Substitutions in a minibinder against 2'-5' RNA ligase

Target, 2'-5' RNA ligase: MRTILLFLNNMFISEIEDIRQKHDPLFGLISPHITIVFPFESSISNDELKLHIINVSKPIQNIEIEFTNQITSEREYLFLRVEKGKEQIEELHNILYTGPLLQFLKEDIPYIPHVTVGRKESAELAAEVVKEIPSFHGKLNCVIDRISVERIGENGESIIEFEVPFLKS

Starting binder: MSLKDLSEEEREEFLENSMSMVEFMDYRGKALELKKFSPEEREEILKEVEELLKKYVPSIDFEEVKKLVKKML

Predicted structure:
């Protein structure tokens, strides 16, 4: 099973990881990221997938993003939403779901760019935890410079199969 | 189902739940959660998810989703 991700690569990752260590069951399995193509099962080779990603990402420059400075909850999940650059991430999501990946597109699912920072046992617990997490004082921004393809390991760990850097920077 | 087919109240509820529905499509977290429960409890949790997805994402093939989650168990 493979997923296509945008990993965070900046100075504020340690602040996010401190929260994830307490609240995210995925802490230690995968680093902070934005999911851009949901997990899928297929016989598409890594070479075919890499060629598709290279072809659709050719016109795309590095994406400058800024998150909201406050963690929010929805149902059992804790989120950090993308505020600036979300339209560029949405465009990348849509163009990736073409060609060999078109068959996996779920048209009715709204795509909202975000980082998951936790999951609690209930919506009530998630809402309580959010009240105790202070807002970040600085700007939470980073530059997305590549697309990463993972395989999900038998223990849920992220195994990077390959990465495609943006050609225009 | 498009957002224009929903009442104003239903649309507000849908938008409030949208990120958790997107996160559900990342099966890894759900599979790790389900490993903590008995087979009967897993089916109850999956039934609740099915009802939610059918309400807000009627085009989804939940049997395919369930199959993918179970591959992670």
């Amino acid at each position: 099973m493979r997923t296509i991700l945008l990993f965070l690569n900046n100075m504020f990752i340690s602040e996010i990881e401190d929260i994830r260590q307490k609240h995210d069951p995925l802490f230690g399995l995968i680093s902070p990221h934005i999911t851009i193509v949901f997990p899928f099962e297929s016989s598409i080779s890594n070479d075919e997938l890499k060629l598709h990603i290279i072809n659709v990402s050719k016109p795309i420059q590095n994406i400058e993003i800024e998150f909201t400075n406050q963690i929010t909850s929805e149902r059992e999940y804790l989120f950090l939403r993308v505020e600036k650059g979300k339209e560029q991430i949405e465009e990348l999501h849509n163009i990736l779901y073409t060609g060999p990946l078109l068959q996996f597109l779920k048209e009715d699912i709204p795509y909202i760019p975000h980082v998951t920072v936790g999951r609690k046992e209930s919506a009530e617990l998630a809402a309580e935890v959010v009240k105790e997490i202070p807002s970040f004082h600085g700007k939470l921004n980073c530059v997305i410079d590549r697309i990463s393809v993972e395989r999900i390991g038998e223990n849920g760990e992220s195994i990077i199969e390959f990465e495609v850097p943006f050609l225009k920077s | 189902m498009s957002l224009k087919d929903l009442s104003e109240e239903e649309r507000e509820e849908f938008l409030e739940n949208s990120m958790s529905m997107v996160e559900f499509m990342d099966y890894r977290g759900k599979a790790l959660e389900l490993k903590k429960f008995s087979p009967e409890e897993r089916e109850e949790i999956l039934k609740e998810v099915e009802e939610l997805l059918k309400k807000y994402v009627p085009s989804i093939d939940f049997e395919e989703v369930k199959k993918l989650v179970k591959k992670m168990l």

All structures and outcomes here are predicted by computation, and none has been checked by experiment.

1. Problem: Is a binder with arginine 28 to alanine and lysine 35 to histidine predicted to bind the target worse? Solution: Yes, worse, with no reliable pose. Arg28, in helix 2, lies against the target's Leu26, Ile30 and Ile152, forms a salt bridge with Glu150 and hydrogen-bonds to the Gly156 backbone. Lys35 has no stable contact, so losing arginine is the likelier cause, though this step cannot separate them.

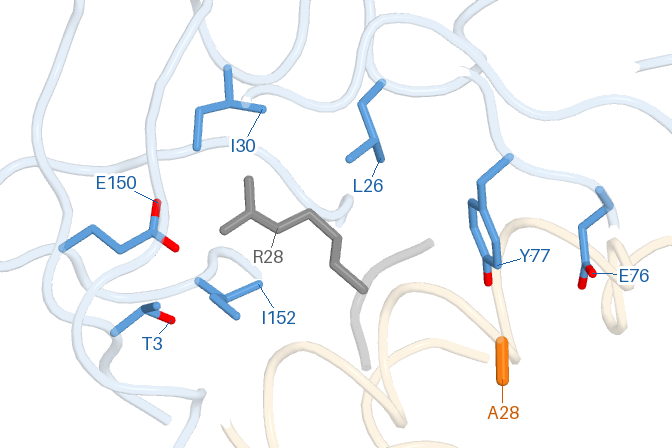
Arginine 28 to alanine, overlaid on the earlier pose, with the old side chain gray, the new one orange and target residues, including Leu26, Ile30, Glu150 and Ile152, blue. Dashes in these pictures mark polar contacts in a single prediction; the text follows the consensus of the predictions, so the two can differ.

2. Problem: Might asparagine 17 to methionine be expected to weaken binding? Solution: No; the variant should bind better, and it becomes the working design. In helix 1, Asn17 hydrogen-bonds to and rests on the target's Arg75, whereas methionine only grazes Glu74 and Arg75. These contacts do not explain the gain.

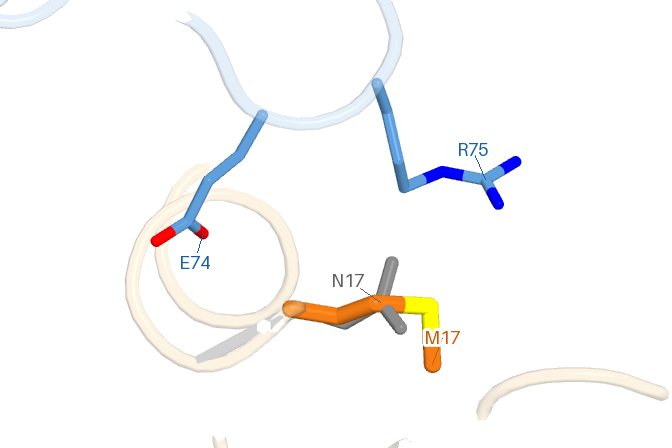
Asparagine 17 to methionine beside the target's Glu74 and Arg75.

3. Problem: What happens to predicted affinity with serine 20 to aspartate and glutamate 33 to alanine? Solution: It falls, and the pose is uncertain. Ser20 sits against the target's Glu74, Arg75 and Tyr77, where aspartate might be repelled by Glu74. Alanine cannot keep Glu33's salt bridge to the target's Arg119. Either substitution could be responsible.

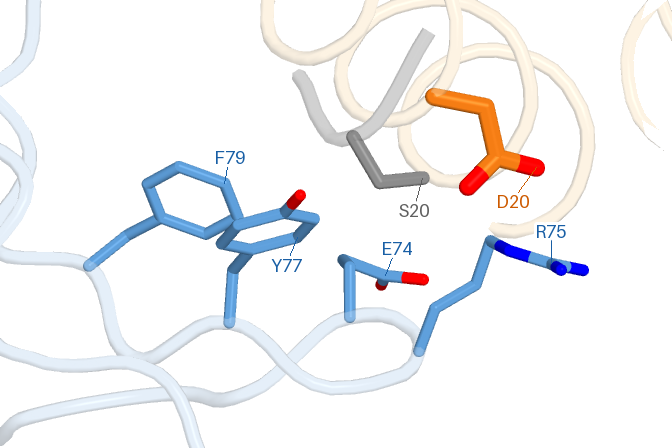
Serine 20 to aspartate with the target's Glu74, Arg75, Tyr77 and Phe79.

4. Problem: Is the glutamate 64 to histidine variant predicted to bind worse? Solution: Yes, worse, and it cannot be placed with confidence. Glu64, in helix 4, has no lasting contact with the target, so the contacts leave this loss unexplained.

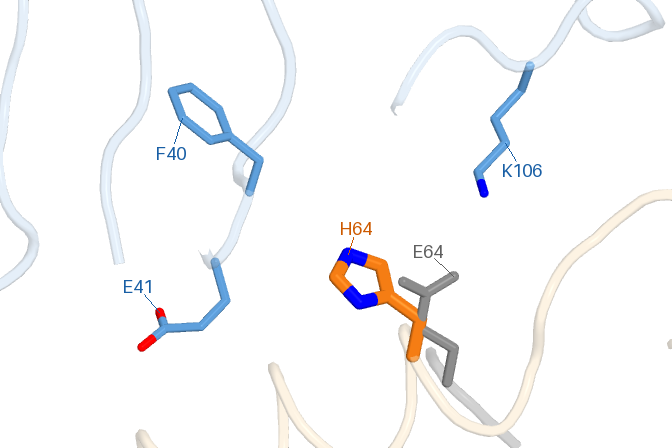
Glutamate 64 to histidine with the target's Phe40, Glu41 and Lys106.

5. Problem: Might valine 57 to tryptophan be expected to give poorer binding? Solution: No; binding should be similar, and the working design keeps valine. Both side chains at this loop position rest on the target's Asp108 and Ile109, so the larger ring finds no new partner. Binder residues 18 to 20 lose backbone hydrogen bonds to the target's Glu74, at no evident net cost.

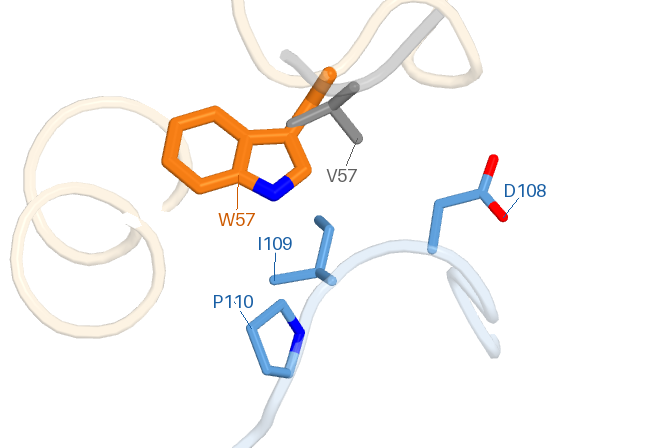
Valine 57 to tryptophan beside the target's Asp108, Ile109 and Pro110.

6. Problem: How does computed affinity respond to arginine 28 to asparagine? Solution: It falls sharply, leaving no dependable pose. Asparagine is polar but short and neutral, and probably can neither cover the target's Leu26, Ile30 and Ile152 nor replace the charge pairing with Glu150.

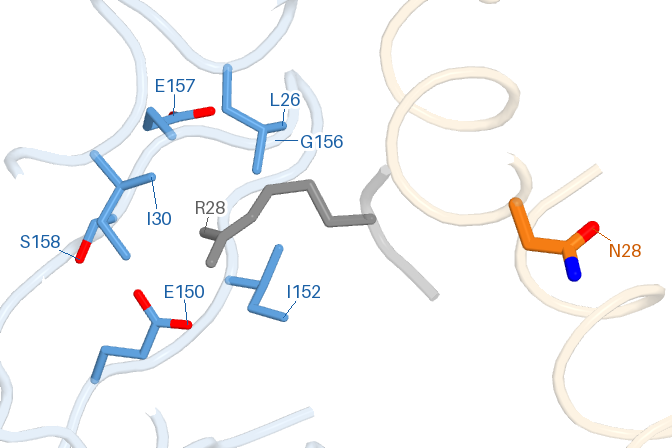
Arginine 28 to asparagine, overlaid on the earlier pose, with the target's Leu26, Ile30, Glu150 and Ile152.

7. Problem: Does the model have the serine 18 to glutamate variant binding worse? Solution: Yes, worse. This helix 1 position keeps its backbone hydrogen bond to the target's Glu74 and gains contact with Ile112, but the binder's Ser20 and Val22 lose packing against the target's Glu74 and Ile109, respectively. An added negative charge near Glu74 may be unfavorable.

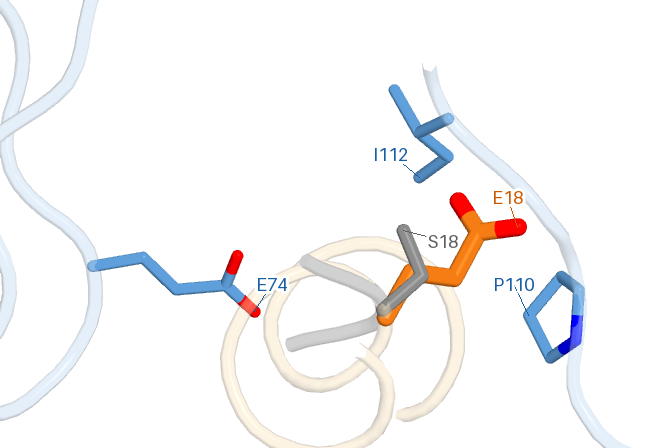
Serine 18 to glutamate with the target's Glu74, Pro110 and Ile112.

8. Problem: Might leucine 32 to tyrosine be expected to make binding poorer? Solution: Yes, much poorer binding is expected, with no trustworthy pose. Leu32, in helix 2, only brushes the target's Pro25, Leu26 and Leu29. A bulkier, more rigid side chain may not fit there.

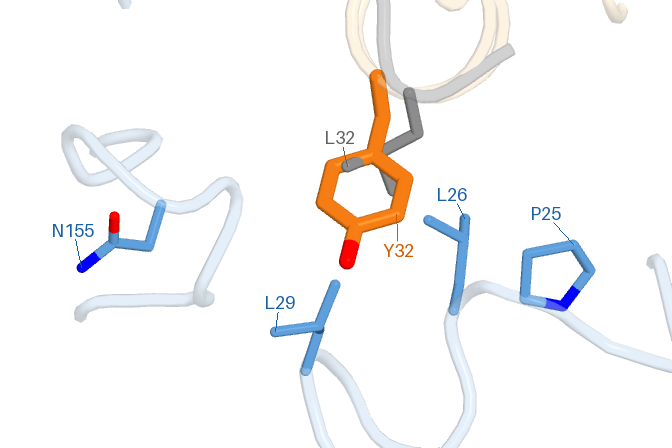
Leucine 32 to tyrosine near the target's Pro25, Leu26 and Leu29.

9. Problem: What happens to predicted affinity when arginine 28 to isoleucine is introduced? Solution: It drops steeply, and the pose is unresolved. Isoleucine is hydrophobic like the target's Leu26, Ile30 and Ile152, but offers nothing to Glu150 or the Gly156 backbone. Taken with alanine and asparagine, this suggests the site needs arginine's reach and charged tip together.

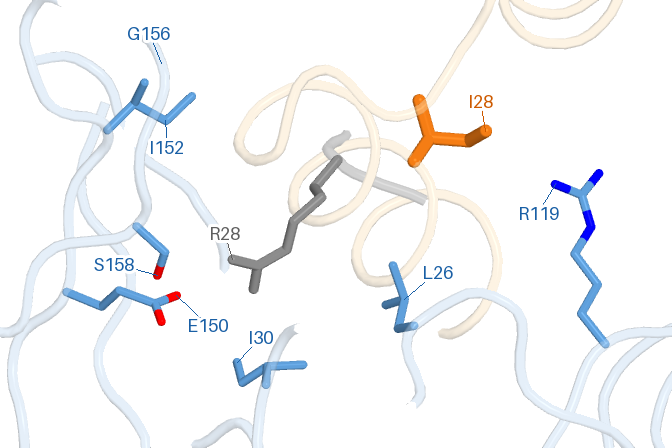
Arginine 28 to isoleucine among the target's Leu26, Ile30, Glu150, Ile152 and Gly156.

10. Problem: Is a variant with glutamate 64 to phenylalanine and lysine 71 to arginine predicted to bind worse? Solution: Yes, far worse, without a credible pose. Lys71, in helix 4, forms a salt bridge with the target's Glu41, which arginine could in principle preserve. Step 4 makes the ring at position 64 a suspect, but neither substitution is isolated here.

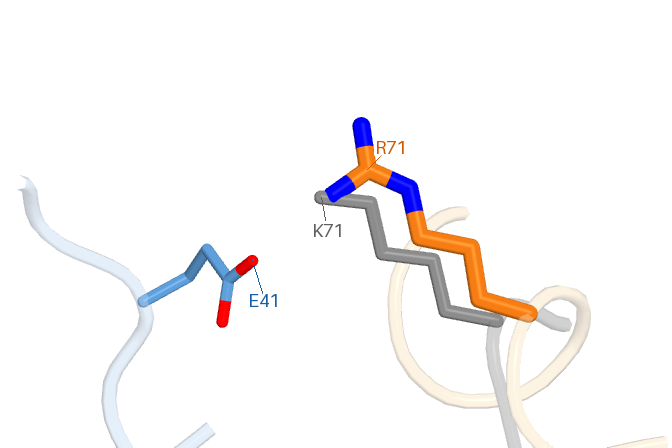
Lysine 71 to arginine, overlaid on the earlier pose, beside the target's Glu41.

11. Problem: Might methionine 25 to glutamine with methionine 72 to leucine be expected to bind more poorly? Solution: No; this variant should bind far better, and it becomes the working design. In the loop, Gln25 keeps methionine's contact with the target's Phe38 but drops Lys106 and Ile109. In helix 4, Leu72 still rests on the target's Met1 and Ile152. The pose shifts: helix 1 gives up contact with the target's Pro110 and backbone hydrogen bonds to Glu74, while the binder's Glu13 reaches the target's Ser122 and the binder's Glu16 pairs with Arg75. This rearrangement may underlie the gain, which cannot be credited to either substitution alone.

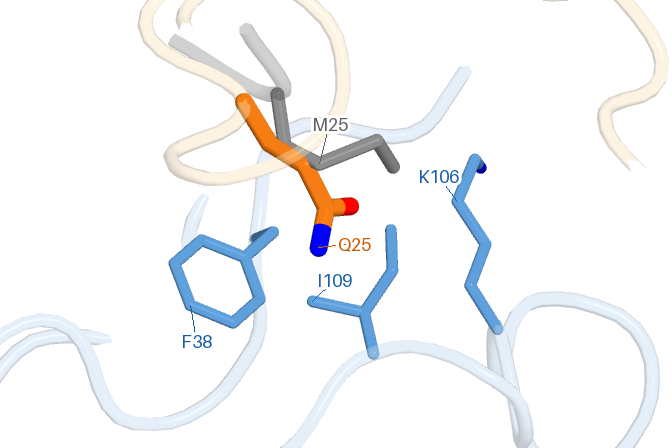
Methionine 25 to glutamine with the target's Phe38, Lys106 and Ile109.

12. Problem: What does glutamate 23 to isoleucine do to computed affinity? Solution: Affinity falls. In the shifted pose, Glu23 of helix 1 forms a salt bridge with the target's Arg75, whereas isoleucine merely skims Arg75 and Ile109. The binder's Glu13 and Glu16 also lose packing, suggesting that the bridge helps seat this helix.

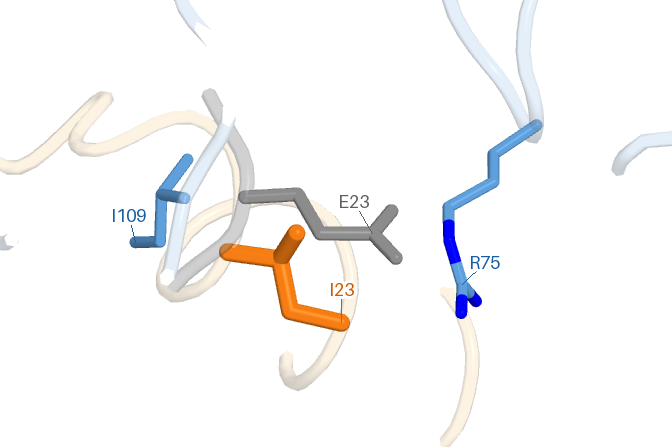
Glutamate 23 to isoleucine beside the target's Arg75 and Ile109.

13. Problem: Is a binder with glycine 29 to glutamine and glutamate 33 to glycine predicted to bind worse? Solution: Yes, far worse, and no reliable pose emerges. Both helix 2 residues hold the target's Arg119, Gly29 by a backbone hydrogen bond and Glu33 by a salt bridge. Glutamine may crowd the site, while glycine removes the charge and may loosen the helix; their shares are unknown.

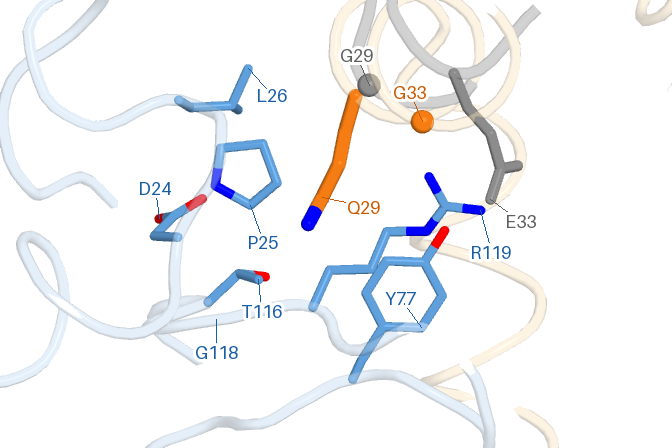
Glycine 29 to glutamine and glutamate 33 to glycine with the target's Leu26, Tyr77 and Arg119.

14. Problem: Might glutamate 13 to arginine with methionine 19 to glutamate be expected to weaken binding? Solution: Yes, much weaker binding is expected. Glu13 rests on the target's Ser122 and hydrogen-bonds to the Ala123 backbone, whereas arginine hardly reaches Glu121. Position 19 trades packing on the target's Arg75 for a salt bridge, but the binder's Glu16 loses its own bridge there. The new pairing may simply displace the old, though neither substitution is tried alone.

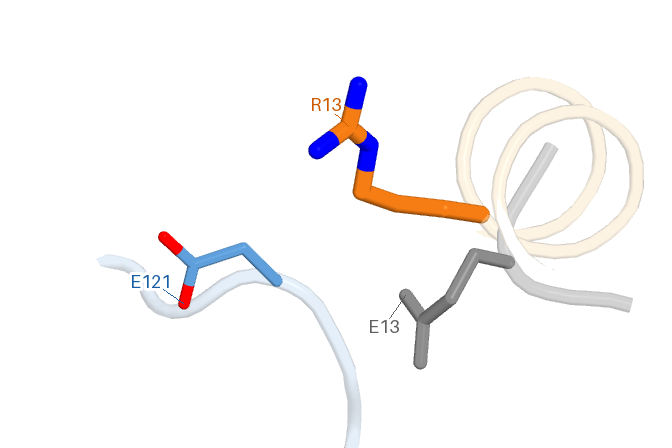
Glutamate 13 to arginine, with the old binder overlaid on the new pose, near the target's Glu121.

15. Problem: What happens to predicted affinity with glutamate 23 to isoleucine and lysine 71 to leucine? Solution: It falls a long way. Position 23 again loses its salt bridge to the target's Arg75, as does the binder's Glu16. Leu71 touches the target's Met1 and Glu41 but cannot pair with Glu41 as lysine does. The drop exceeds that in step 12, suggesting that lysine's charge matters.

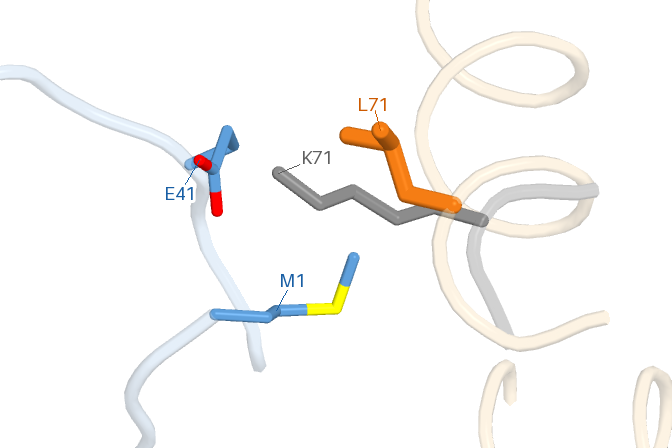
Lysine 71 to leucine beside the target's Met1 and Glu41.

16. Problem: Is the variant with glutamate 23 to isoleucine and leucine 53 to valine predicted to bind worse? Solution: Yes, far worse. Ile23 gives up the bridge to the target's Arg75 and only grazes Ile109. Neither leucine nor valine at position 53, in helix 3, steadily contacts the target, so the extra loss over step 12 may arise within the binder's own packing.

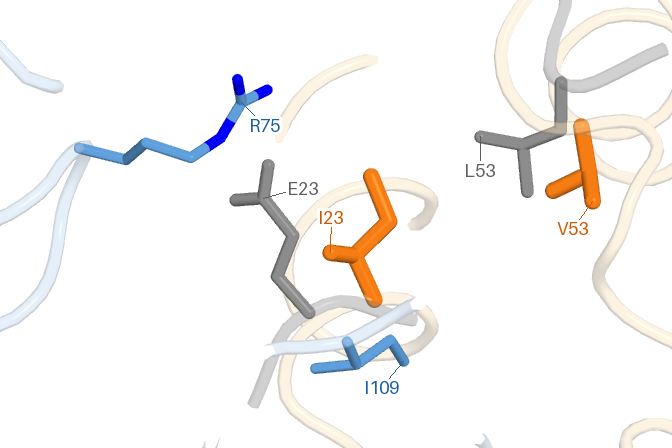
Glutamate 23 to isoleucine and leucine 53 to valine, with the target's Arg75 and Ile109.

17. Problem: Might glycine 29 to serine be expected to give poorer binding? Solution: Yes, far poorer binding is expected. Serine keeps the backbone hydrogen bond to the target's Arg119, adds a side-chain bond to it and packs against Leu26 and Arg119. The added contacts do not explain the loss; as with glutamine in step 13, any side chain here may cause crowding.

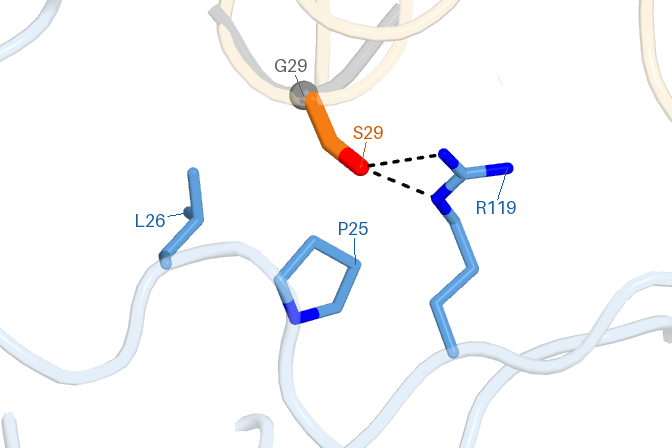
Glycine 29 to serine with the target's Pro25, Leu26 and Arg119.

18. Problem: How does computed affinity respond when the binder's glutamate 41 is changed to aspartate? Solution: It holds about steady, and the working design keeps glutamate. This helix 3 position has no stable target contact with either side chain, and its charge is unchanged.

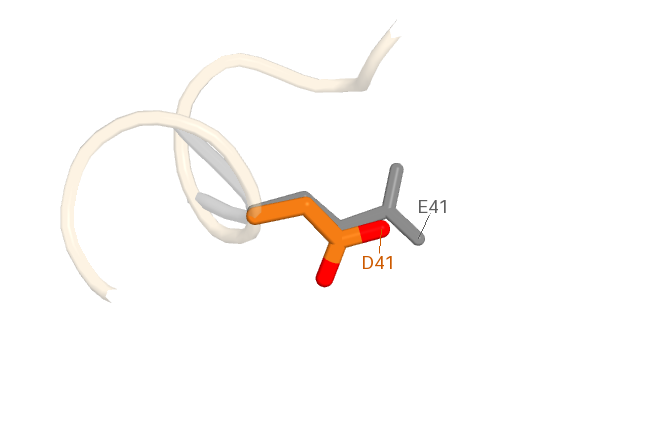
Glutamate 41 to aspartate in the binder, with no target residue near enough to draw.

The best design overall comes from step 11 and carries asparagine 17 to methionine, methionine 25 to glutamine and methionine 72 to leucine. It is predicted to bind far better than the starting binder, with a confidently modelled interface.

Final binder: MSLKDLSEEEREEFLEMSMSMVEFQDYRGKALELKKFSPEEREEILKEVEELLKKYVPSIDFEEVKKLVKKLL

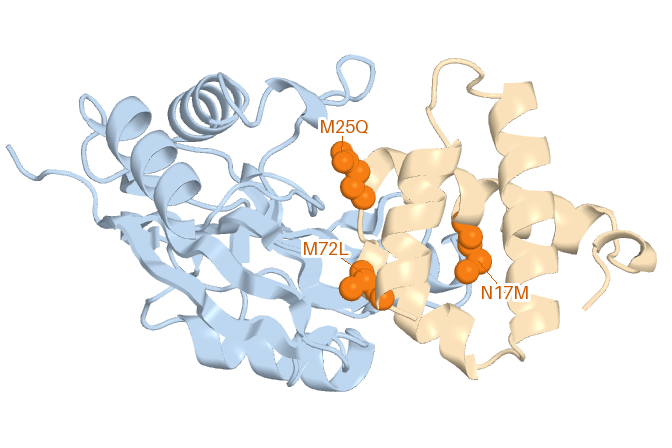
The final complex, with the target pale blue, the binder pale orange and side chains that differ from the start as orange spheres.

The predictions favor a helix 2 that keeps Arg28 spanning the target's hydrophobic patch to Glu150, with glycine at 29 and probably glutamate at 33 holding the target's Arg119. In helix 1, they favor acidic side chains at 16 and 23 facing the target's Arg75, alongside Met17; Glu13 meets the target's Ser122 and Ala123, and aromatic Phe24 lies against its Tyr77 and Phe79. In helix 4, they favor lysine at 71 for the target's Glu41, and Leu72, paired with the loop's Gln25, supplies hydrophobic contact with the target's Met1 and Ile152. They argue against shortening or neutralizing position 28, adding bulk at 29 or 32, placing a ring at 64, and trading salt bridges for hydrophobic contact.